# Reading an antibody interface: an Fv against a recombinase

The starting design is an antibody Fv that the model cannot place reliably on its target, a resolvase/invertase-type recombinase catalytic domain-containing protein from Bacillota. All structures and binding changes here come from a computed assessment of each variant, not from measurement.

Target: MEKYGYIRVSTKDQNPERQSAAFEKYGIRSENVYLDKASGKNFERPAYQKMLKMVKKGDVITIKSIDRLGRNYGEILDQWRFITKDLSAGIEVLDIIILFI

Starting design: VH: EVQLVESGGGLVQPGGSLRLSCAASGFTSGIYFTHWVRQAPGKGLEWVAYIYSTASSISYADSVKGRFTISADTSKNTAYLQMNSLRAEDTAVYYCARFELPGPYDGSKDDLPLEDYWGQGTLVTVSS VL: DIQMTQSPSSLSASVGDRVTITCRASQSISKYLAWYQQKPGKAPKLLIYSASILQSGVPSRFSGSRSGTDFTLTISSLQPEDFATYYCQQEYSNPPTFGQGTKVEIK

Predicted starting complex, target first:
Amino acid sequence: MEKYGYIRVSTKDQNPERQSAAFEKYGIRSENVYLDKASGKNFERPAYQKMLKMVKKGDVITIKSIDRLGRNYGEILDQWRFITKDLSAGIEVLDIIILFI
Amino acid sequence: EVQLVESGGGLVQPGGSLRLSCAASGFTSGIYFTHWVRQAPGKGLEWVAYIYSTASSISYADSVKGRFTISADTSKNTAYLQMNSLRAEDTAVYYCARFELPGPYDGSKDDLPLEDYWGQGTLVTVSS
Amino acid sequence: DIQMTQSPSSLSASVGDRVTITCRASQSISKYLAWYQQKPGKAPKLLIYSASILQSGVPSRFSGSRSGTDFTLTISSLQPEDFATYYCQQEYSNPPTFGQGTKVEIK
Repeated sequence: MEKYGYIRVSTKDQNPERQSAAFEKYGIRSENVYLDKASGKNFERPAYQKMLKMVKKGDVITIKSIDRLGRNYGEILDQWRFITKDLSAGIEVLDIIILFI
Repeated sequence: EVQLVESGGGLVQPGGSLRLSCAASGFTSGIYFTHWVRQAPGKGLEWVAYIYSTASSISYADSVKGRFTISADTSKNTAYLQMNSLRAEDTAVYYCARFELPGPYDGSKDDLPLEDYWGQGTLVTVSS
Repeated sequence: DIQMTQSPSSLSASVGDRVTITCRASQSISKYLAWYQQKPGKAPKLLIYSASILQSGVPSRFSGSRSGTDFTLTISSLQPEDFATYYCQQEYSNPPTFGQGTKVEIK
């Protein structure tokens, strides 16, 4: 079982160190942390896509809040479904501590 | 058993206020969305609002923005819809719906679907 | 707001018939469409989400498909318990709007 961390920061989200500290508390190695930097016009998530290619059945992805999975309700549900059903992986959401495996 | 129960409906004059409650029982703590969906007599479904299990994500239909407020008290496992400045066109059965995100994969289950739960509805009538 | 247009508004069918209901989005919604069934006096019940994925416990005679902004709910062999009103809902963009409904009646 591998644990992954996903960080998406914006120009207004100034504290990636707080997310990194939370990930260390969950035992996530730095090489398993993936970071995307959003801009006002760019919604691509290349690090997220790289992380998904590495994730295997039984692995766990940790994110700060559910909105890191998508821009809208449908995309959030779709990505949640993909990770948990298609990849058979767990998701942990730090703002609501729910332990999934 | 899992249940959602709406309450707080009734007869109210135009311009008045009501507070609807959606009490959930039989659920465990989790990640979910609570929606309010209304249906005027003899008409179709209209989405009203949703709230992500805490207040970190909230959205409203344009027809109710500024008049309705959705909230949740997670310690009571209850969501609320405060309805102010009510109009005749707000007359409807109001349903609460809870959409729980799939639980963690444990290897023994092949299907962890998105679970939808609905209350029985509560009637709001706005009439002079 | 994204408008969802269902067709037909109503239809009459016999048990065993193949029934097709269409929902068209006013703009692209990707695959983020759900289908609901509602019987008189009851709350809606989710049948299909993400255009084509059956909700747990829904009979396999129900299926969903997508072609661009056109979405189709198909009941391959109508059963007595399938006489109801059906709604699509887009989940792509807030507000997550419903179609106006399609009433399926016994012929």

Residues are numbered sequentially along each chain, not by an antibody numbering scheme. Each candidate is made from, and compared with, the parent: the best design so far.

## 1. Light-chain E91I

With no settled pose, E91 in CDR-L3 has no known partners. What does trading its charge for a branched hydrocarbon do?

Prediction: The substitution is predicted to be neutral. The Fv's position remains uncertain, so contacts offer no explanation. The parent stays.

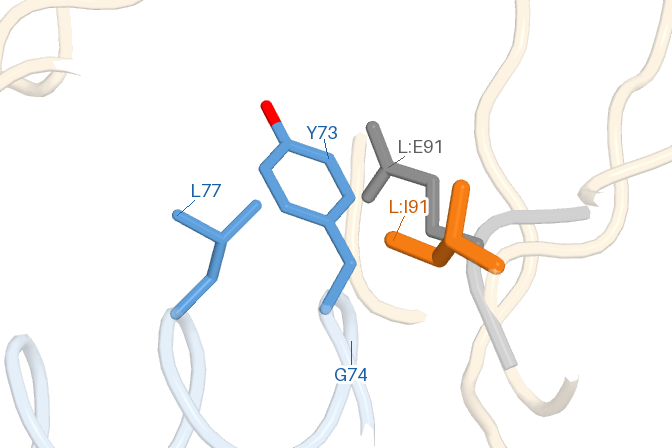
Light-chain E91I beside target Y73, G74 and L77, with the old side chain gray, the new one orange and target residues blue. Here and below, any dashes link polar atoms that lie close in one sampled model; some don't hold up in repeat predictions, and the text doesn't count them.

## 2. Heavy-chain L101T

L101 in CDR-H3 also has no assignable contacts. How does a smaller, more polar threonine fare?

Prediction: Predicted affinity decreases, and leucine is kept. Lost hydrophobic surface may matter, but neither design has a dependable pose to support that idea.

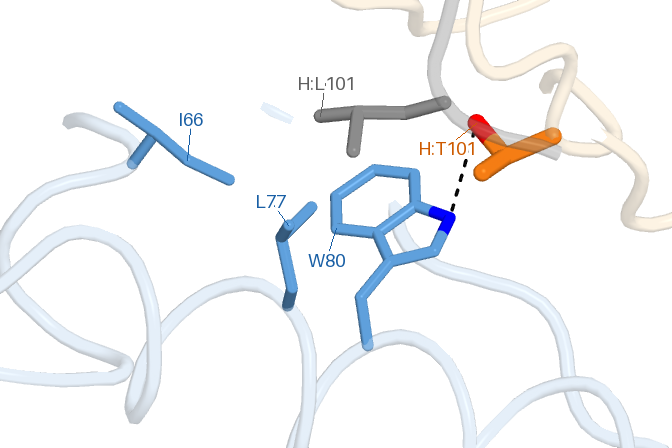
Heavy-chain L101T with target I66, L77 and W80.

## 3. Heavy-chain F33H

F33 lies in CDR-H1, its partners unresolved. What follows when its ring becomes a polar imidazole?

Prediction: Histidine is predicted to be deleterious and is dropped. The site may prefer a nonpolar ring, though the arrangement is still too uncertain to tell.

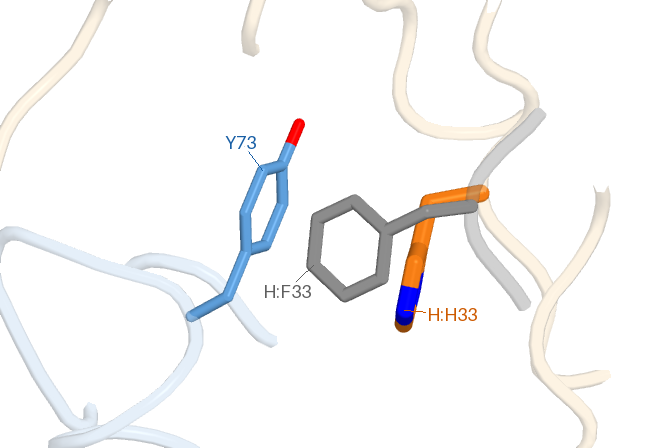
Heavy-chain F33H near target Y73, with the old binder laid onto the new pose.

## 4. Heavy-chain Y52S

Y52 in CDR-H2 has no established contacts. What happens when this large aromatic shrinks to serine?

Prediction: The change is predicted to stabilize the complex, and this candidate becomes the parent. The Fv now adopts a defined pose, with S52 just grazing target I66. Since serine contributes so little contact, the gain plausibly comes from removing obstructive bulk.

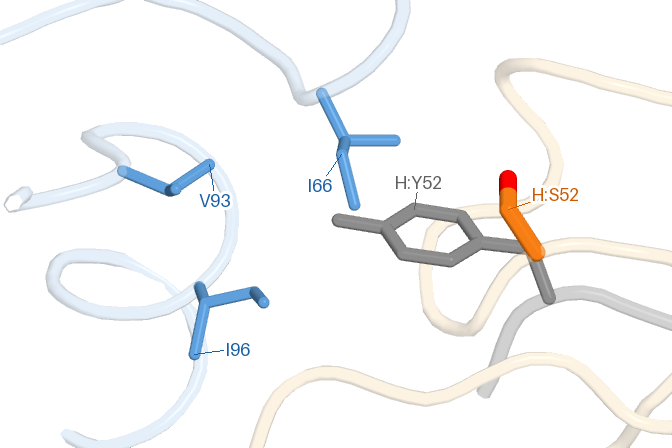
Heavy-chain Y52S with target I66, V93 and I96.

## 5. Light-chain S93H

S93 in CDR-L3 brushes target N72. What does a larger polar side chain do here?

Prediction: Predicted affinity is essentially unchanged, and serine stays. Histidine makes the same marginal contact, suggesting a position at the rim of the interface.

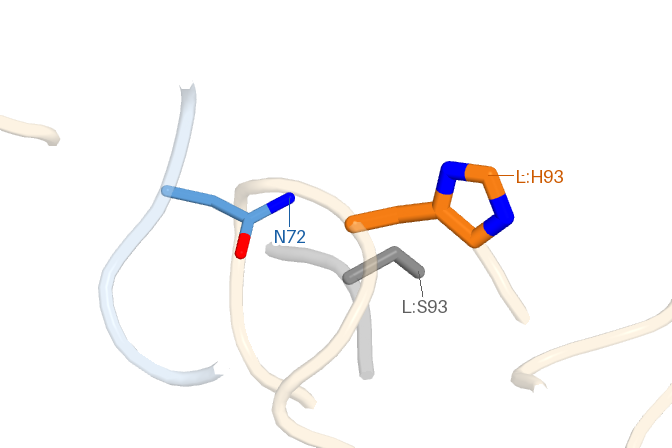
Light-chain S93H with target N72.

## 6. Heavy-chain Y50N

Y50 in CDR-H2 rests against target Y73 and hydrogen-bonds to its backbone. How does asparagine compare?

Prediction: Predicted affinity falls sharply, so tyrosine is retained. The pose is no longer reliable. Asparagine can form hydrogen bonds, but probably lacks the reach and ring surface needed to hold target Y73.

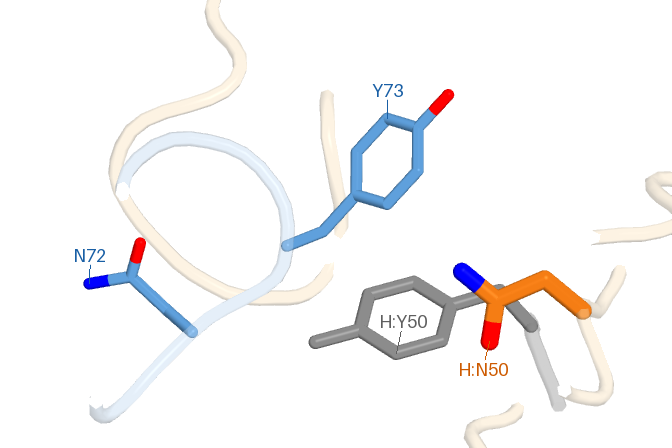
Heavy-chain Y50N with target N72 and Y73.

## 7. Light-chain E91L

In the current parent, E91 lies against target Y73 and shares a backbone hydrogen bond with target G74. What does leucine do?

Prediction: It is predicted to be beneficial and is carried forward. L91 keeps those interactions and also presses against G74, while light-chain I53 gains contact with target R81. A nonpolar side chain probably suits this spot better than a carboxylate. Isoleucine's neutral result came before Y52S, so it could reflect either its shape or the unsettled pose.

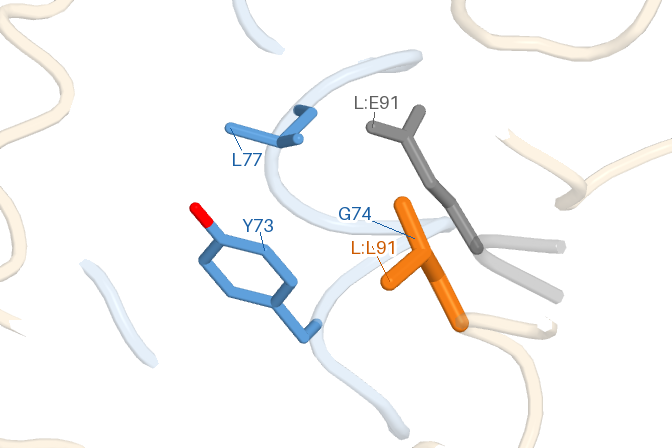
Light-chain E91L with target Y73, G74 and L77.

## 8. Heavy-chain Y105V

Y105 in CDR-H3 touches target K57, S88 and A89, and its backbone hydrogen-bonds to that of target G90. What is the effect of valine?

Prediction: The substitution is predicted to be neutral and is not adopted. V105 makes no persistent target contact, which suggests that the tyrosine's interactions, though extensive, contribute little.

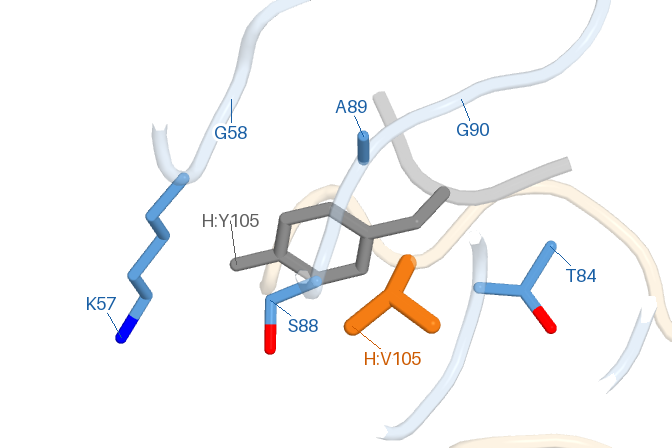
Heavy-chain Y105V with target K57, G58, T84, S88, A89 and G90.

## 9. Heavy-chain L101V

L101 now nestles against target I66 and W80. How does a shorter hydrophobic residue perform?

Prediction: Valine is predicted to destabilize the complex severely, and the parent stands. The Fv loses its defined placement. Valine and threonine are both short and branch near the backbone, so leucine's reach and shape probably matter beyond hydrophobicity alone.

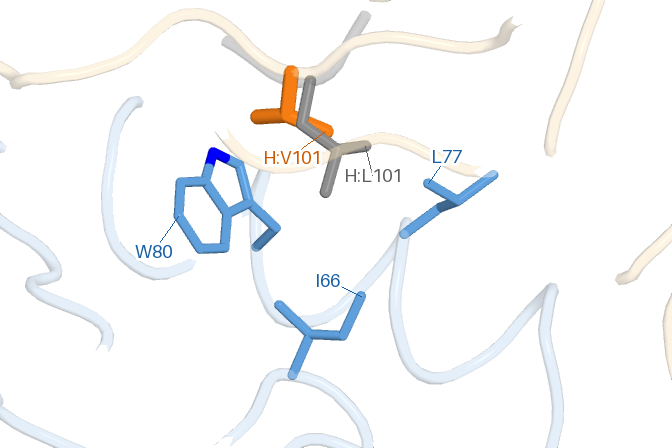
Heavy-chain L101V with target I66, L77 and W80.

## 10. Heavy-chain G30N and light-chain L91G

Heavy-chain G30 in CDR-H1 skims target I96. Light-chain L91 contacts target Y73 and G74, with a backbone hydrogen bond to the latter. What do the substitutions do together?

Prediction: The pair is predicted to be strongly deleterious and is discarded. No trustworthy pose remains. Glycine removes leucine's packing surface, and asparagine might strain or crowd CDR-H1, but their effects cannot be separated.

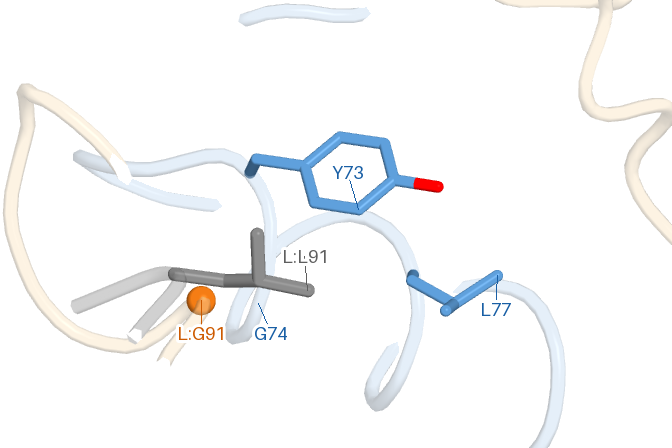
Light-chain L91G with target Y73, G74 and L77.

## 11. Heavy-chain L101P

L101 still sits against target I66 and W80. What happens with proline?

Prediction: Predicted affinity drops steeply, and leucine remains. The model again cannot settle on a pose. Proline shares the short reach of valine and threonine, and may also distort the loop's backbone.

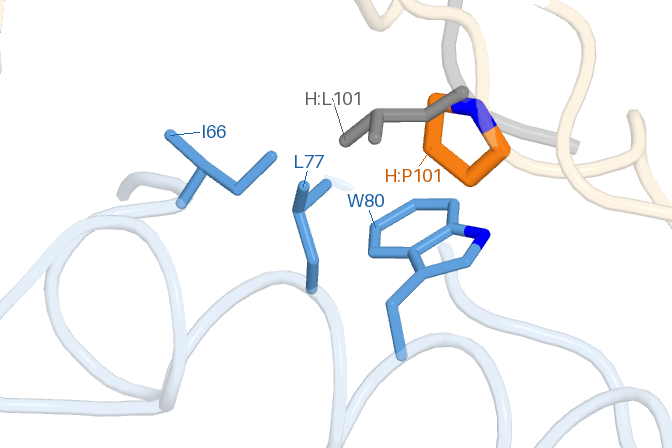
Heavy-chain L101P with target I66, L77 and W80.

## 12. Heavy-chain P113D

P113 in CDR-H3 has no lasting contact with the target. What does an acidic residue do in its place?

Prediction: Predicted affinity increases greatly, making this the new parent. D113 forms a salt bridge with target R81, and the loop's other contacts shift. Heavy-chain G103 hydrogen-bonds through its backbone to target K85, and heavy-chain P104 meets target A89. Heavy-chain Y105 leaves target S88 and A89 and gains a backbone hydrogen bond with target T84. Charge pairing is a likely cause, perhaps helped by releasing proline's constraint.

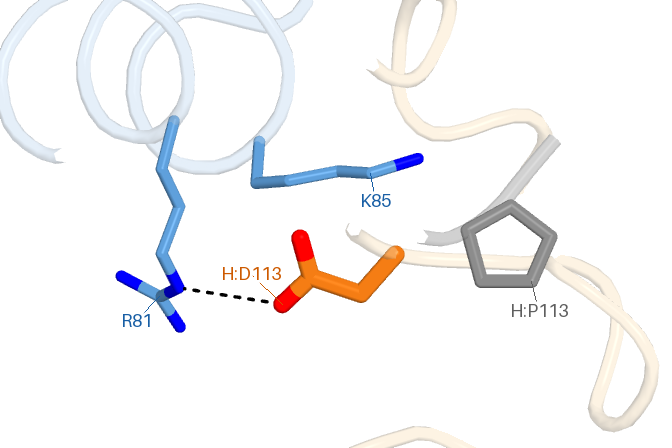
Heavy-chain P113D with target R81 and K85.

## 13. Light-chain L91Y

L91 continues to lie against target Y73 and G74, its backbone bonded to G74. How does a larger aromatic residue fare?

Prediction: Tyrosine is predicted to destabilize the complex and is not kept. It preserves those contacts and reaches target L77, but its surroundings rearrange. Among the changes, heavy-chain H35 and light-chain S50 lose hydrogen bonds to target Y73 and D78 respectively, while heavy-chain Y50 and light-chain Y32 gain bonds to those same residues. The ring may be too bulky, although these exchanges do not clearly explain the loss.

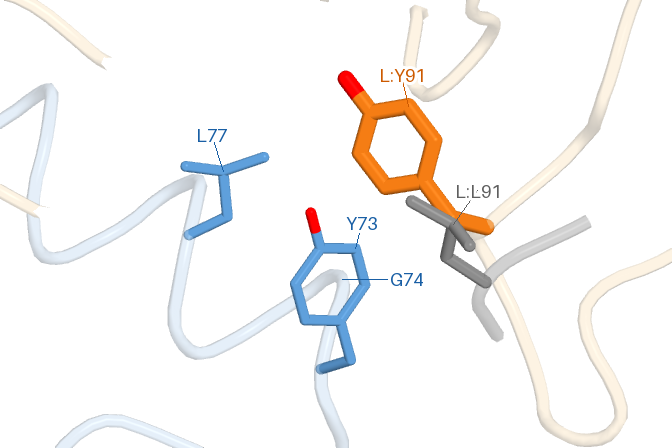
Light-chain L91Y with target Y73, G74 and L77.

## 14. Heavy-chain I31N and light-chain P96L

Heavy-chain I31 in CDR-H1 touches target I66, W80, V93 and I96. Light-chain P96 in CDR-L3 makes no consistent target contact. What is their combined replacement worth?

Prediction: The pair is predicted to be beneficial, and both enter the parent. Heavy-chain N31 retains only the W80 contact, while light-chain L96 reaches target Y73. Better enclosure of that ring may outweigh the lost hydrophobic contacts, but neither substitution is tested alone.

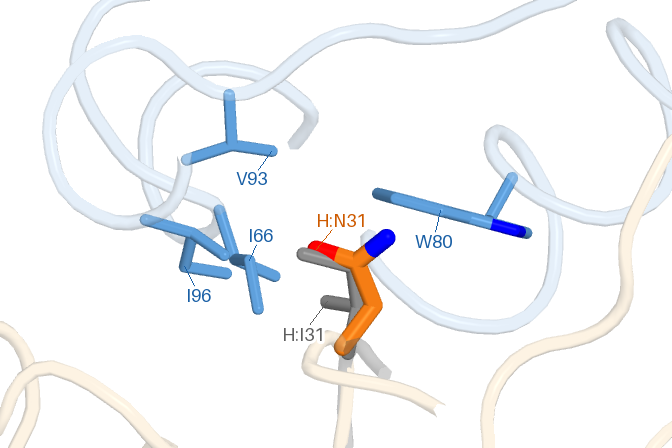
Heavy-chain I31N with target I66, W80, V93 and I96.

## 15. Heavy-chain Y105D

Y105 now leans on target K85 and shares a backbone hydrogen bond with target T84. What does a negative charge do here?

Prediction: Predicted affinity holds about level, leaving the parent unchanged. D105 keeps the backbone bond and forms a salt bridge with K85, but heavy-chain D111 loses its own bridge to that lysine. Heavy-chain S56 also gains a hydrogen bond to target D67. One charge pair seems simply to replace another, and, as with valine, the tyrosine ring appears dispensable.

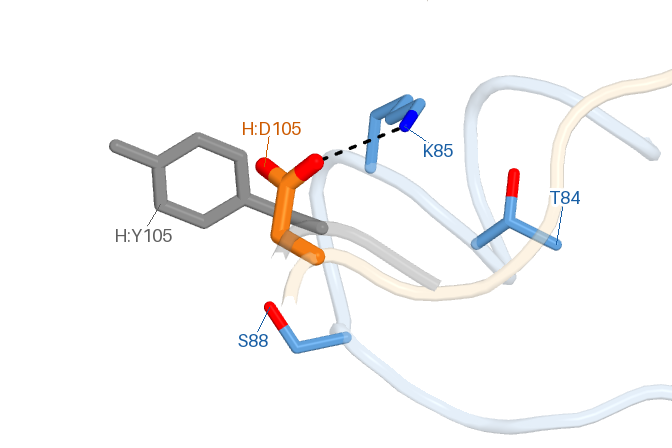
Heavy-chain Y105D with target T84, K85 and S88.

## 16. Heavy-chain H35V

H35 in CDR-H1 both contacts and hydrogen-bonds to target Y73. How does valine compare?

Prediction: The change is predicted to be neutral, and histidine stays. V35 hardly reaches Y73, but heavy-chain F33 gains contact with target L77, and light-chain L91 with target G74. This extra packing may offset the missing hydrogen bond.

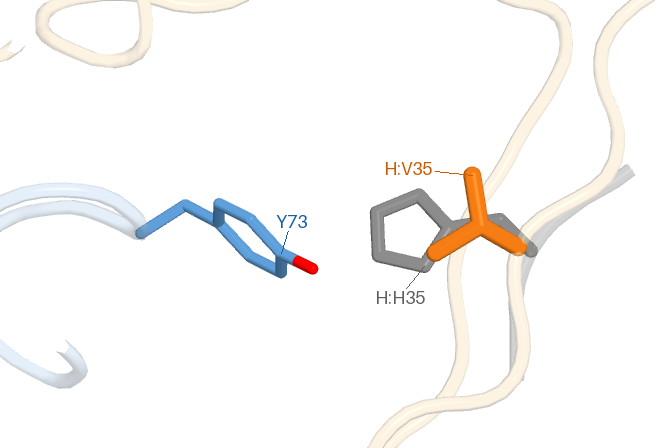
Heavy-chain H35V with target Y73.

## 17. Heavy-chain L101D and light-chain Y92S

Heavy-chain L101 rests on target I66 and W80. Light-chain Y92 in CDR-L3 hydrogen-bonds through its backbone to target N72. What results from changing both?

Prediction: The pair is predicted to destabilize the complex greatly and is set aside. Light-chain S92 keeps the backbone bond. Heavy-chain D101 touches W80 but not I66, and heavy-chain P102 loses its packing and hydrogen bond with W80, amid other gains and losses. A short, charged side chain on a hydrophobic patch is a plausible cause, consistent with the other substitutions for L101, but Y92S may contribute.

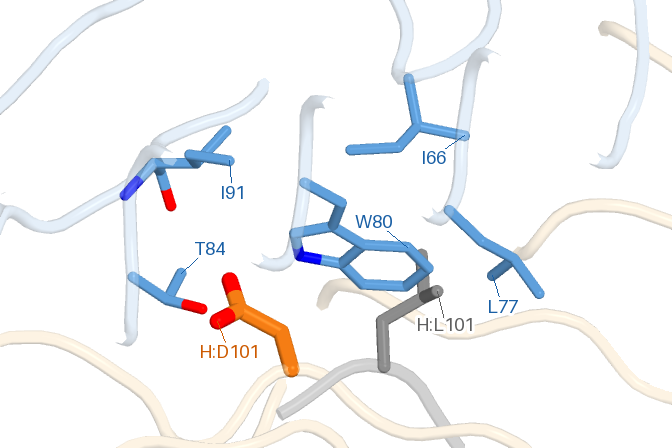
Heavy-chain L101D with target I66, L77, W80, T84 and I91.

## What this target wants from a binder

The best design is candidate 14, carrying heavy-chain I31N, Y52S and P113D with light-chain E91L and P96L. Its interface is modelled with confidence, and its predicted affinity is far above that of the starting design.

Final design: VH: EVQLVESGGGLVQPGGSLRLSCAASGFTSGNYFTHWVRQAPGKGLEWVAYISSTASSISYADSVKGRFTISADTSKNTAYLQMNSLRAEDTAVYYCARFELPGPYDGSKDDLDLEDYWGQGTLVTVSS VL: DIQMTQSPSSLSASVGDRVTITCRASQSISKYLAWYQQKPGKAPKLLIYSASILQSGVPSRFSGSRSGTDFTLTISSLQPEDFATYYCQQLYSNPLTFGQGTKVEIK

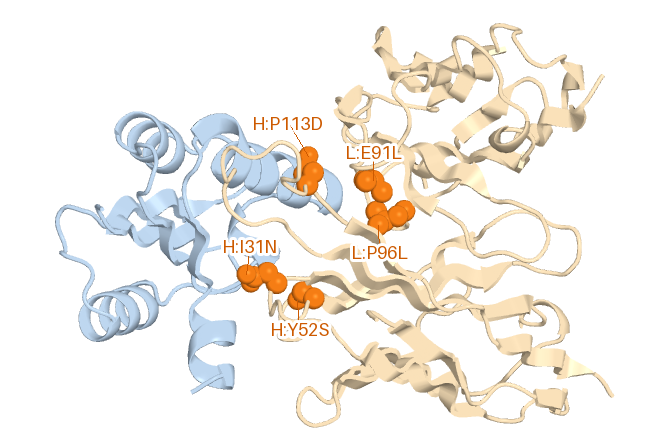
The final complex, with the target pale blue, the binder pale orange and side chains that differ from the start as orange spheres.

The predictions favor nonpolar cover for the target's helical surface around I66, Y73 and W80. Heavy-chain 101 prefers leucine, against I66 and W80. Target Y73 is surrounded by the rings of heavy-chain F33 and Y50 and by light-chain leucines at 91 and 96, though the latter's benefit is seen only alongside heavy-chain I31N. Heavy-chain 52 does better with small serine than with tyrosine.

They also favor complementary charges nearby, above all an aspartate at heavy-chain 113 facing target R81. Heavy-chain D111 pairs with target K85 and light-chain K31 with target D78, though neither is tested directly. Heavy-chain 35 and 105 and light-chain 93 tolerate the alternatives tried, with no predicted gain.

The predictions argue against shortening heavy-chain L101, putting polar substitutes at heavy-chain F33 or Y50, enlarging light-chain L91 to tyrosine, or expecting a gain from another acid competing for target K85.